Fitting an antibody Fv to a Streptomyces PqqD family protein

A surface that mixes nonpolar, polar and charged side chains asks two things of a binder: it must cover the greasy patches, and it must avoid stripping water from polar groups without offering them a partner. The site on this Streptomyces PqqD family protein, built mostly from helices and loops, is such a surface.

The target sequence is: MVLHSIRRTARRTGGERPPQKAVVEGLRAEPDLMAKVLPDGRLDLFSPRTGIRHRCGPLGTSMWIALQQNDWDPGRAAAELAPLWGGDEEGIRAELNGWVGEFLAAGLLTIRPH

The starting Fv is: VH: QVQLQESGPGLVKPSETLSLTCTVSGFSILVFPDHWVRQAPGKGLEWLGVIRPNGNTNYNTPFTSRLTISVDTSKNQFSLKLSSVTAADTAVYYCARLNLTNFDHWGQGTLVTVSS VL: EIVLTQSPDFQSVTPKEKVTITCRASQSDRKHFHWYQQKPDQSPKLLIKHASTRLSGIPSRFSGSGSGTDFTLTINSLEAEDAATYYCQQLQNGKPTFGQGTKLEIK

In silico complex, binder last:
Amino acid sequence: MVLHSIRRTARRTGGERPPQKAVVEGLRAEPDLMAKVLPDGRLDLFSPRTGIRHRCGPLGTSMWIALQQNDWDPGRAAAELAPLWGGDEEGIRAELNGWVGEFLAAGLLTIRPH
Amino acid sequence: QVQLQESGPGLVKPSETLSLTCTVSGFSILVFPDHWVRQAPGKGLEWLGVIRPNGNTNYNTPFTSRLTISVDTSKNQFSLKLSSVTAADTAVYYCARLNLTNFDHWGQGTLVTVSS
Amino acid sequence: EIVLTQSPDFQSVTPKEKVTITCRASQSDRKHFHWYQQKPDQSPKLLIKHASTRLSGIPSRFSGSGSGTDFTLTINSLEAEDAATYYCQQLQNGKPTFGQGTKLEIK
């Protein structure tokens, strides 16, 4: 479930998510999040602090890893993901912002100003 | 714990098809793109191509007519077929995982000799 | 069309000396530029990622630097075990490109 999943817009973001081109600053992961990549490429996320559990498919796994390795900066993560998929950076950025919204709504990420 | 290991015949006759398989353990091939790289004796590294998690492939230009990369997700394996080989295709063949921009894990490499 | 040009192609060096290897990239972001070490009969090993970040377990005598299109790998006090071929690599438009390699031998 890879490229077709990128184009789906009706996932867990039906309520509240940032605009696809908006800059989301100050993103941070929940502290002490436990992350496990399953043998089939799904990602299990668990917050012992909040008790929240979240599971996403391999595309979400790739998006999470790209965010984590880029200081939770969606612009930098999208810039790295686009060459990997040989794709449109603007389109990848839009999909990644949707995933950021899903992770925010699930309580796995937070926005914390200084 | 991520490991990649190449397997396949070490000797291939000219004009036949070279076929290799990379078995990946400790990580799902659905998450990061998988690449093939080769190295002719005494020469540098030559990128052959990639298969992406969505199944899309991209091949280095000299190989576009001869190269096929495929995946078997049930076995966590990906494979290379190179048709119409000549002595110039004699090389050590590596599979490698691209972690966003860099190759952080490589197989041991397997020498394939193209000879009569 | 993307070319990475390393210099020198070959260098014979004495232990304890400082060695500098250069790589000219056609265009680069530091996060897309990396260095690999390949000892004889071994697979390449990622040495430095993102132009300057050493991987865990890599000795501190190795360092990377660079900006724009010019990148360097420095070995500040060469040891005999550093005899190897070194490759730069850039990722651009989803395609990895390697430099031609720099072979270091011990005198």
């Amino acid at each position: 479930m890879v490229l077709h999943s990128i184009r789906r817009t009706a996932r867990r973001t039906g309520g509240e998510r940032p605009p696809q081109k908006a800059v989301v600053e100050g993103l941070r992961a929940e502290p002490d999040l436990m992350a496990k990549v399953l043998p089939d490429g799904r990602l299990d996320l668990f917050s012992p602090r909040t008790g929240i559990r979240h599971r996403c498919g391999p595309l979400g796994t790739s998006m999470w890893i790209a965010l984590q390795q880029n200081d939770w900066d969606p612009g930098r993560a999208a810039a790295e993901l686009a060459p990997l998929w040989g794709g449109d950076e603007e389109g990848i950025r839009a999909e990644l912002n949707g995933w950021v919204g899903e992770f925010l709504a699930a309580g796995l990420l937070t926005i914390r100003p200084h | 714990q991520v490991q990649l290991q190449e397997s396949g015949p070490g000797l291939v006759k000219p004009s036949e098809t070279l076929s290799l398989t990379c078995t990946v353990s400790g990580f799902s091939i659905l998450v990061f793109p998988d690449h093939w790289v080769r190295q002719a004796p005494g020469k540098g590294l030559e990128w052959l191509g990639v298969i992406r998690p969505n199944g899309n492939t991209n091949y280095n230009t000299p190989f576009t007519s001869r190269l096929t990369i495929s995946v078997d997700t049930s076995k966590n394996q990906f494979s290379l077929k190179l048709s119409s080989v000549t002595a110039a295709d004699t090389a050590v063949y590596y599979c490698a995982r691209l972690n966003l921009t860099n190759f952080d894990h490589w197989g041991q490499g397997t020498l394939v000799t193209v000879s009569s | 069309e993307i070319v990475l040009t390393q210099s020198p192609d070959f260098q014979s060096v004495t232990p304890k000396e400082k060695v500098t290897i250069t790589c000219r990239a056609s265009q680069s972001d530091r996060k897309h530029f990396h260095w690999y070490q390949q000892k004889p009969d071994q697979s390449p090993k990622l040495l430095i990622k993102h132009a300057s970040t050493r991987l865990s377990g890599i000795p501190s005598r190795f360092s990377g630097s660079g900006s724009g299109t010019d990148f360097t790998l420095t070995i500040n006090s060469l040891e005999a075990e550093d005899a190897a071929t070194y490759y730069c690599q850039q990722l651009q438009n989803g395609k990895p490109t390697f430099g031609q390699g720099t072979k270091l031998e011990i005198k």

All structures and outcomes here are computed predictions, and none has been checked by experiment. Binder residues carry the label VH or VL and are numbered sequentially along each chain, not by an antibody scheme; unlabelled residues belong to the target. Each trial mutates the best design so far, called the template.

Trial 1 combines VH R52->L, VH L100->I and VL L91->Y, and scores below the starting design. Neither molecule can be placed reliably on the target, so there are no contacts to explain the difference. The start remains the template.

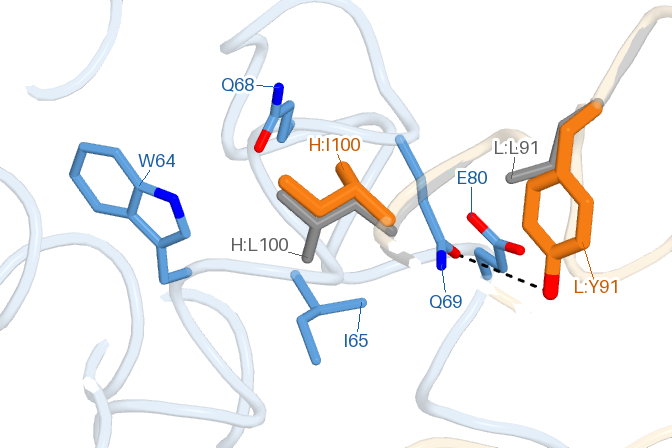
VH L100->I and VL L91->Y near W64, I65, Q69 and E80, with the old binder laid onto the new pose; old side chains are gray, new ones orange and target residues blue. Throughout, dashed lines are the polar contacts of just the one model drawn; a bond that most other predictions lack is treated as absent in the text.

Trial 2, VH L30->R, is predicted to be damaging. It puts a charge in place of a nonpolar side chain in CDR-H1, but the binding mode is still undefined, so no structural reason can be given.

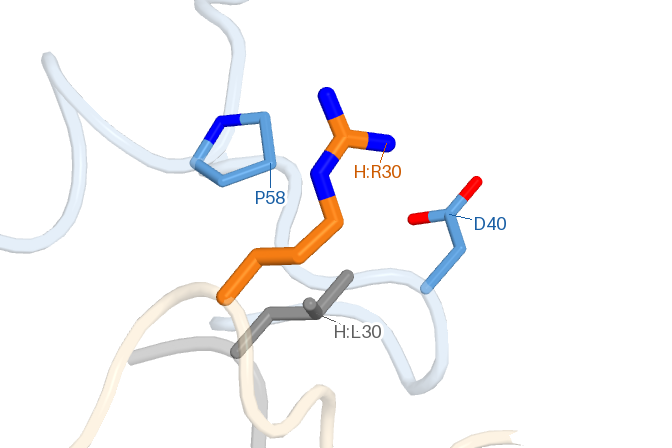
VH L30->R with target D40 and P58.

Trial 3 makes VH R52->P, and the modelled interface improves greatly. The Fv now has a defined placement, with the CDR-H2 proline lying against L84 and W85 at the end of a target helix. A compact nonpolar ring suits these side chains, and it also restricts the loop backbone. Leucine brings no such gain in trial 1, which hints that shape matters beyond removing the charge, although other mutations cloud that comparison. This design becomes the template.

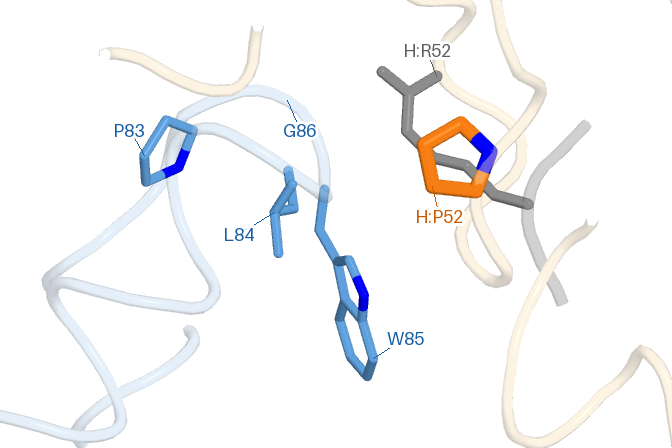
VH R52->P beside target P83, L84, W85 and G86.

In trial 4, VH P52->M, VH L98->N and VL G94->Y together make the modelled interaction weaker. The methionine keeps L84 but gives up W85, as does neighbouring VH P53. VH N98 loses a marginal contact with L84, and VH L100 shifts from Q69 to A66. VL Y94 settles against P83 and VH P33 against L84, apparently without compensating. Uncovering the tryptophan is a plausible cost, though no mutation is isolated. The template stays.

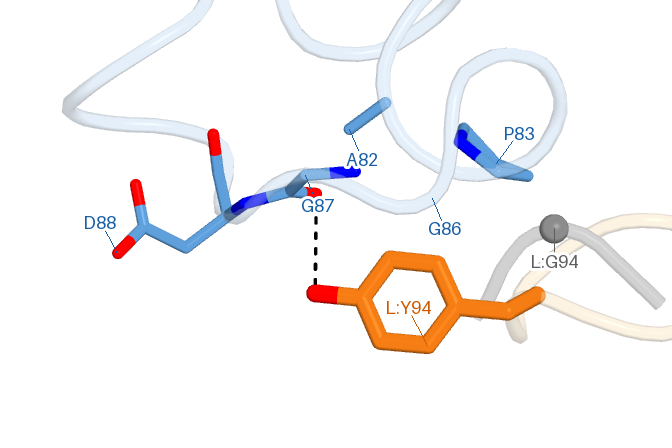
VL G94->Y near target A82, P83 and G86, with the old binder laid onto the new pose.

Trial 5, VH P33->F, is predicted to be advantageous. This CDR-H1 proline has no consistent target contact, whereas phenylalanine reaches W85. Elsewhere, VL H32 comes to rest against E80, and VH V31 loses a backbone hydrogen bond to S62. The added aromatic packing probably outweighs that loss, and the mutation is carried forward.

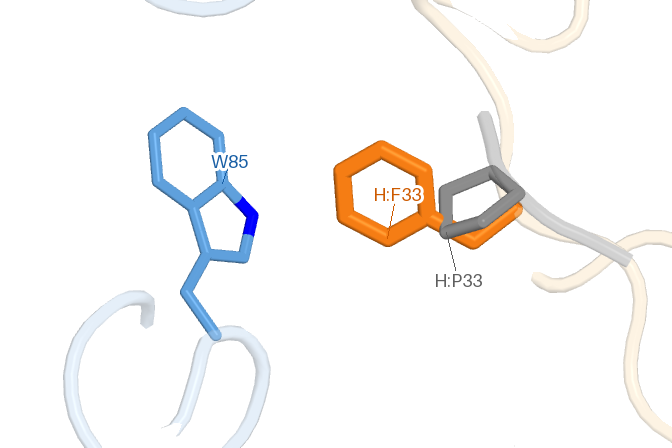
VH P33->F with target W85.

Trial 6 introduces VH D104->G and scores far below the template. The aspartate, at the base of CDR-H3, makes no stable contact with the target, yet the variant has no dependable placement. Contacts do not explain this; glycine may loosen the support of the loop.

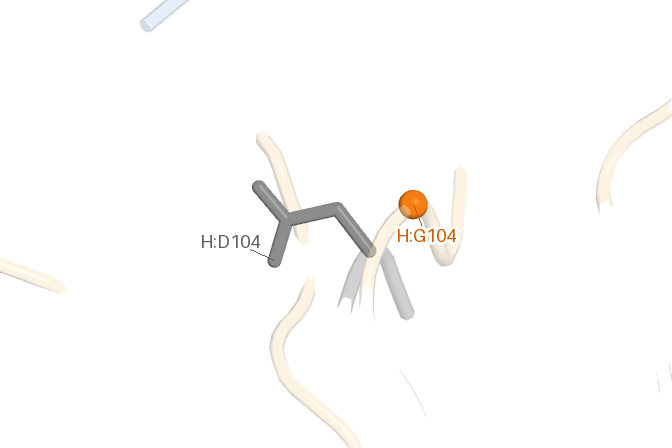
VH D104->G, with no target residue close enough to draw.

With VH S28->N, VH V31->N and VH N58->I in trial 7, the modelled interface deteriorates sharply. In the template, VH S28 forms a main-chain hydrogen bond with P39 and leans on D40, VH V31 nestles among G41, P58 and T61, and VH N58 only grazes P83. The variant cannot be positioned with confidence. A polar amide seems a poor substitute for the packed valine, but the blame cannot be apportioned.

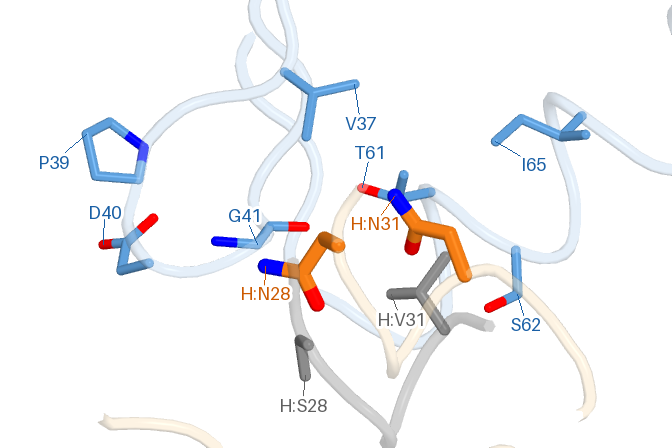
VH V31->N and VH S28->N near target P39, D40, G41 and T61.

Trial 8 brings in VH N54->F, VH N99->F and VH T101->Y, and the modelled interaction gets much weaker. VH N54 loses its hydrogen bond to the W85 backbone, and VH N99 its bond to Q69. The rings do find partners: VH F54 meets L59 and W85, VH F99 meets I65, and VH Y101 bonds to N70 and lies against E80, which the threonine only brushed. The likely lesson is that added bulk does not repay the loss of well-placed hydrogen bonds.

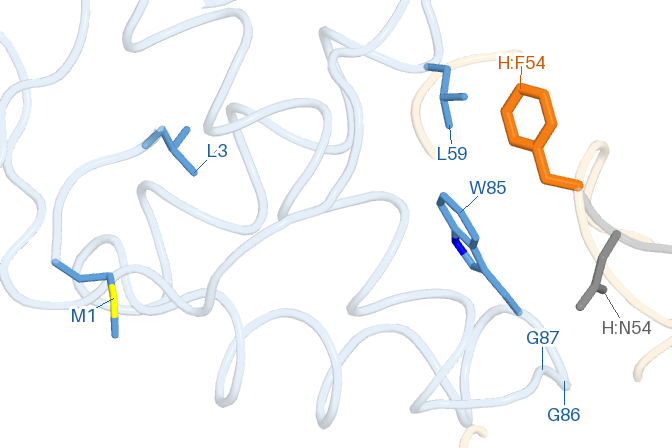
VH N54->F with target L59, W85, G86 and G87.

Trial 9, comprising VH F27->Y, VH L30->E and VH N54->D, is predicted to be very damaging. In the template these positions skim P39, rest on P58 and bond to the W85 backbone, respectively; afterwards no reliable complex emerges. Glutamate is an awkward partner for a proline ring, and aspartate lacks the side-chain hydrogen bond donor of asparagine. Either could contribute.

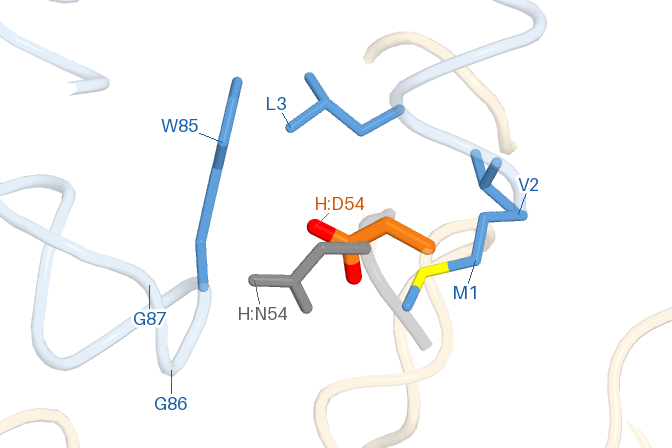
VH N54->D near target M1, W85 and G86, with the variant laid onto the earlier design's pose.

Trial 10 changes only VH L100->R and scores far below the template. This CDR-H3 leucine lies against Q69, and with arginine the defined binding mode disappears. Although glutamine is polar, the surroundings include I65, A66, L81 and L84, which probably accommodate a long, charged side chain poorly.

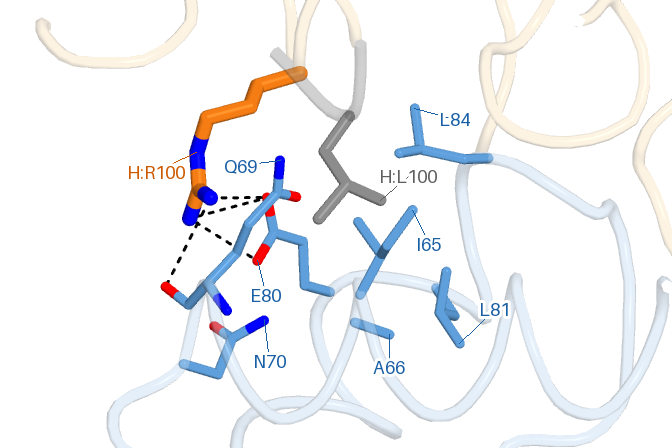
VH L100->R among target I65, A66, Q69, L81 and L84.

Trial 11 joins VH S28->E, VH P53->L and VH L100->V, and the modelled interface deteriorates badly. The original residues engage P39 and D40, lightly touch M1 and W85, and contact Q69, respectively, while the variant's placement is uncertain. Glutamate might repel D40, losing the proline might relax CDR-H2, and valine might fall short of Q69. The trial cannot separate these possibilities.

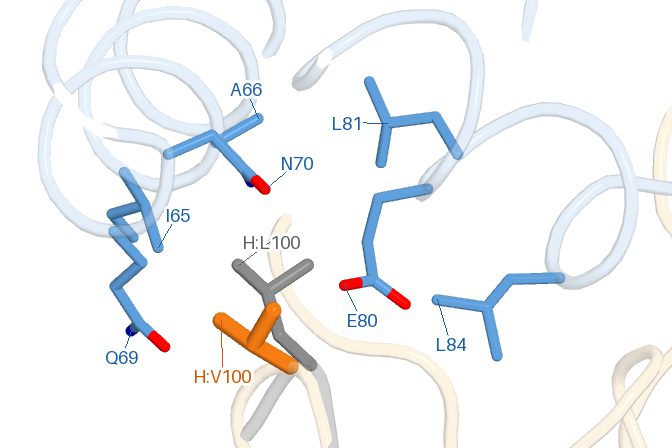
VH L100->V near target A66, Q69 and L84, with the variant laid onto the earlier design's pose.

In trial 12, VH G55->L, VH N56->K and VH L100->R are predicted to be strongly damaging. In the template VH G55 has no persistent contact, and VH N56 bonds to the G86 backbone. The variant has no trustworthy pose, but the arginine alone has that effect in trial 10, so little is learned about the CDR-H2 mutations. The trial 5 design is still the template.

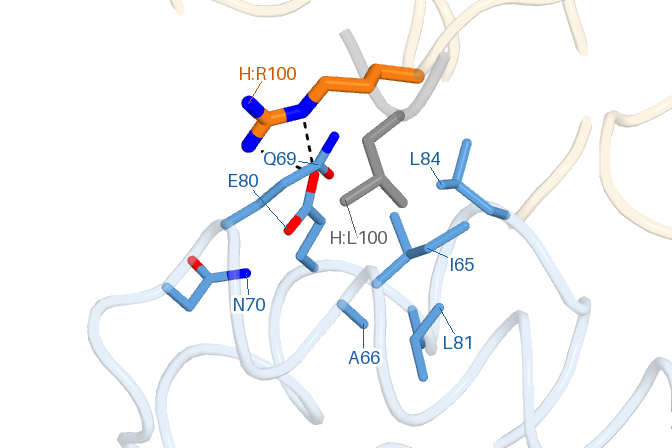
VH L100->R with target A66, Q69, E80 and L84.

Trial 13 combines VH L30->H, VH F33->L and VH N54->R, and the modelled interaction gets stronger. VH R54 stays against W85, bonds to it backbone to backbone, and adds a salt bridge with E95. Arginine suits this spot because its aliphatic stem can pack while its charged tip reaches an acid. VH L100 also gains A66, and VL D29 pairs with R76.

There are costs. VH H30 only skims P58 and S62, VH L33 exchanges the packing on W85 for a faint contact with L84, and VH N56 loses its bond to G86. The new salt bridges are an attractive explanation for the net gain, but no mutation is tested alone. All three pass into the template.

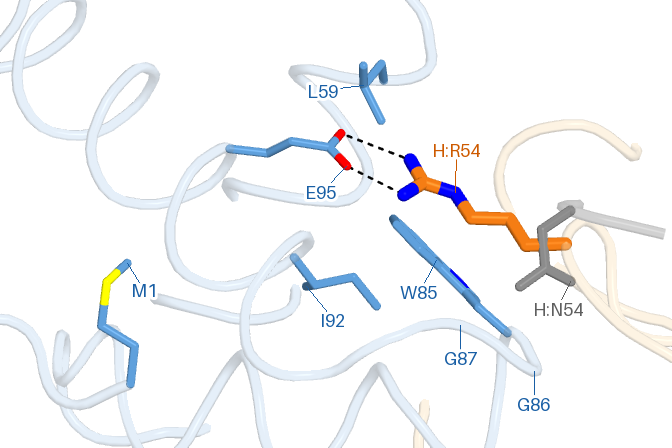
VH N54->R with target L59, W85, I92 and E95.

Trial 14 applies VH L100->R to this template and scores far below it. The leucine now sits against A66, Q69 and L84, and replacing it again leaves the Fv without a settled position. The same result in two backgrounds supports the view that this niche prefers leucine's nonpolar shape, even with acidic E80 nearby.

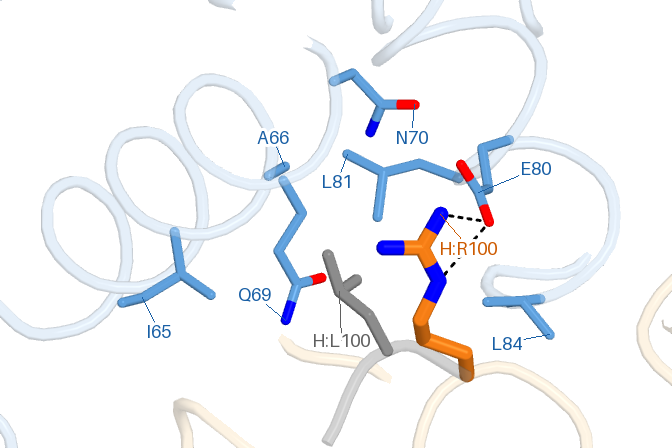
VH L100->R amid target A66, Q69, E80, L81 and L84.

Trial 15 makes VH S28->A, VL D29->V and VL P96->W, and the modelled interface deteriorates severely. No convincing pose remains. Valine cannot reproduce the salt bridge from VL D29 to R76, and alanine may disturb the hold of VH S28 on P39 and D40. VL P96 has no regular target contact, so a tryptophan there might act by reshaping CDR-L3. Their separate effects are unknown.

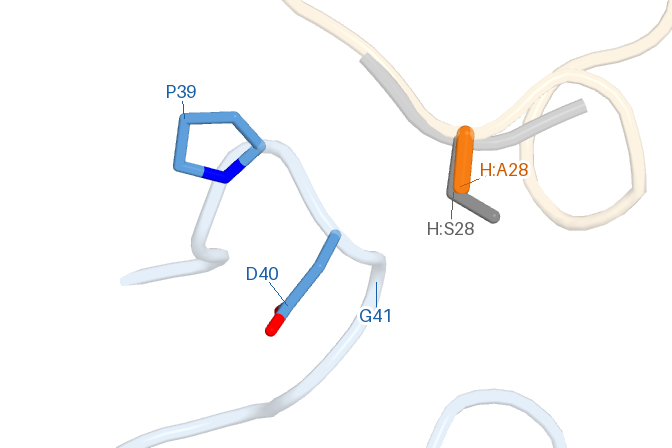
VH S28->A beside target P39, D40 and G41, with the variant laid onto the earlier design's pose.

Trial 16, with VH S28->A, VH L33->F and VH R54->N, makes the modelled interaction much weaker. VH F33 covers L84 and W85, and VH H30 closes onto P58. VH N54 still bonds to the W85 backbone, but the E95 salt bridge is gone. VH A28 keeps D40 yet loses the main-chain bond to P39, suggesting that serine helps position that backbone. These polar losses seem to outweigh the recovered packing, and the template is unchanged.

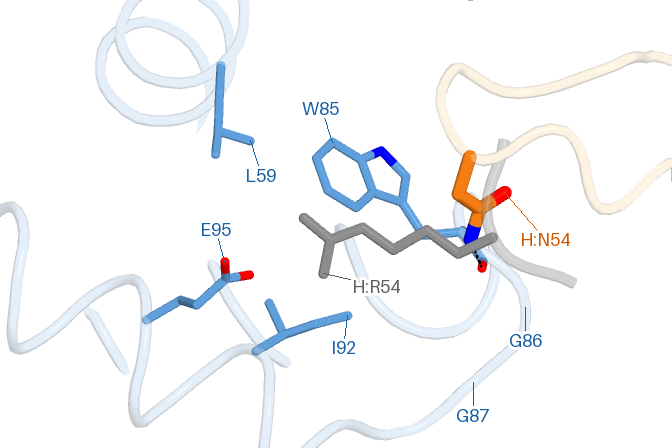
VH R54->N with target L59, W85, I92 and E95.

The best design overall is that of trial 13, which scores far above the start and has a confidently predicted interface. It differs from the start by VH L30->H, VH P33->L, VH R52->P and VH N54->R.

Its sequence is: VH: QVQLQESGPGLVKPSETLSLTCTVSGFSIHVFLDHWVRQAPGKGLEWLGVIPPRGNTNYNTPFTSRLTISVDTSKNQFSLKLSSVTAADTAVYYCARLNLTNFDHWGQGTLVTVSS VL: EIVLTQSPDFQSVTPKEKVTITCRASQSDRKHFHWYQQKPDQSPKLLIKHASTRLSGIPSRFSGSGSGTDFTLTINSLEAEDAATYYCQQLQNGKPTFGQGTKLEIK

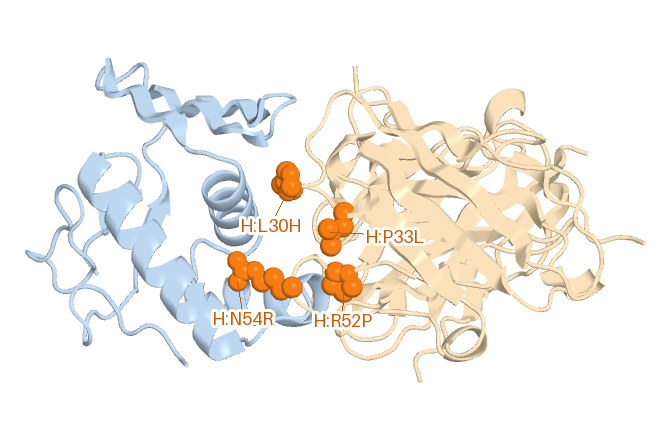
The whole final complex, with the target pale blue, the binder pale orange and side chains that differ from the start as orange spheres.

The predictions favor a binder that wraps L84 and W85 closely. Proline at VH 52 is the clearest single gain; it joins VH P53 and VH R54 against W85, whose backbone bonds to those of VH R54 and VH G55. Arginine at VH 54 also reaches E95, while VL L91 covers L84. The other nonpolar supports are VH L100 against A66, Q69 and L84, VH F32 on I65, and the small VH V31 among G41, P58 and T61. Phenylalanine at VH 33 helps on its own, though the best design manages with leucine.

Around this packing, the predictions favor matched polar partners: VH S28 at P39 and D40, VH N99 at Q69, VL H32 at E80 and acidic VL D29 at R76, although none is tested singly and VL K31 leaves a like charge near R76. They argue against arginine at VH 52 or VH 100 and glycine at VH 104. Less certainly, because the evidence comes from combined mutations, they also discourage replacing VH S28 or trading hydrogen bonds and salt bridges for aromatic bulk.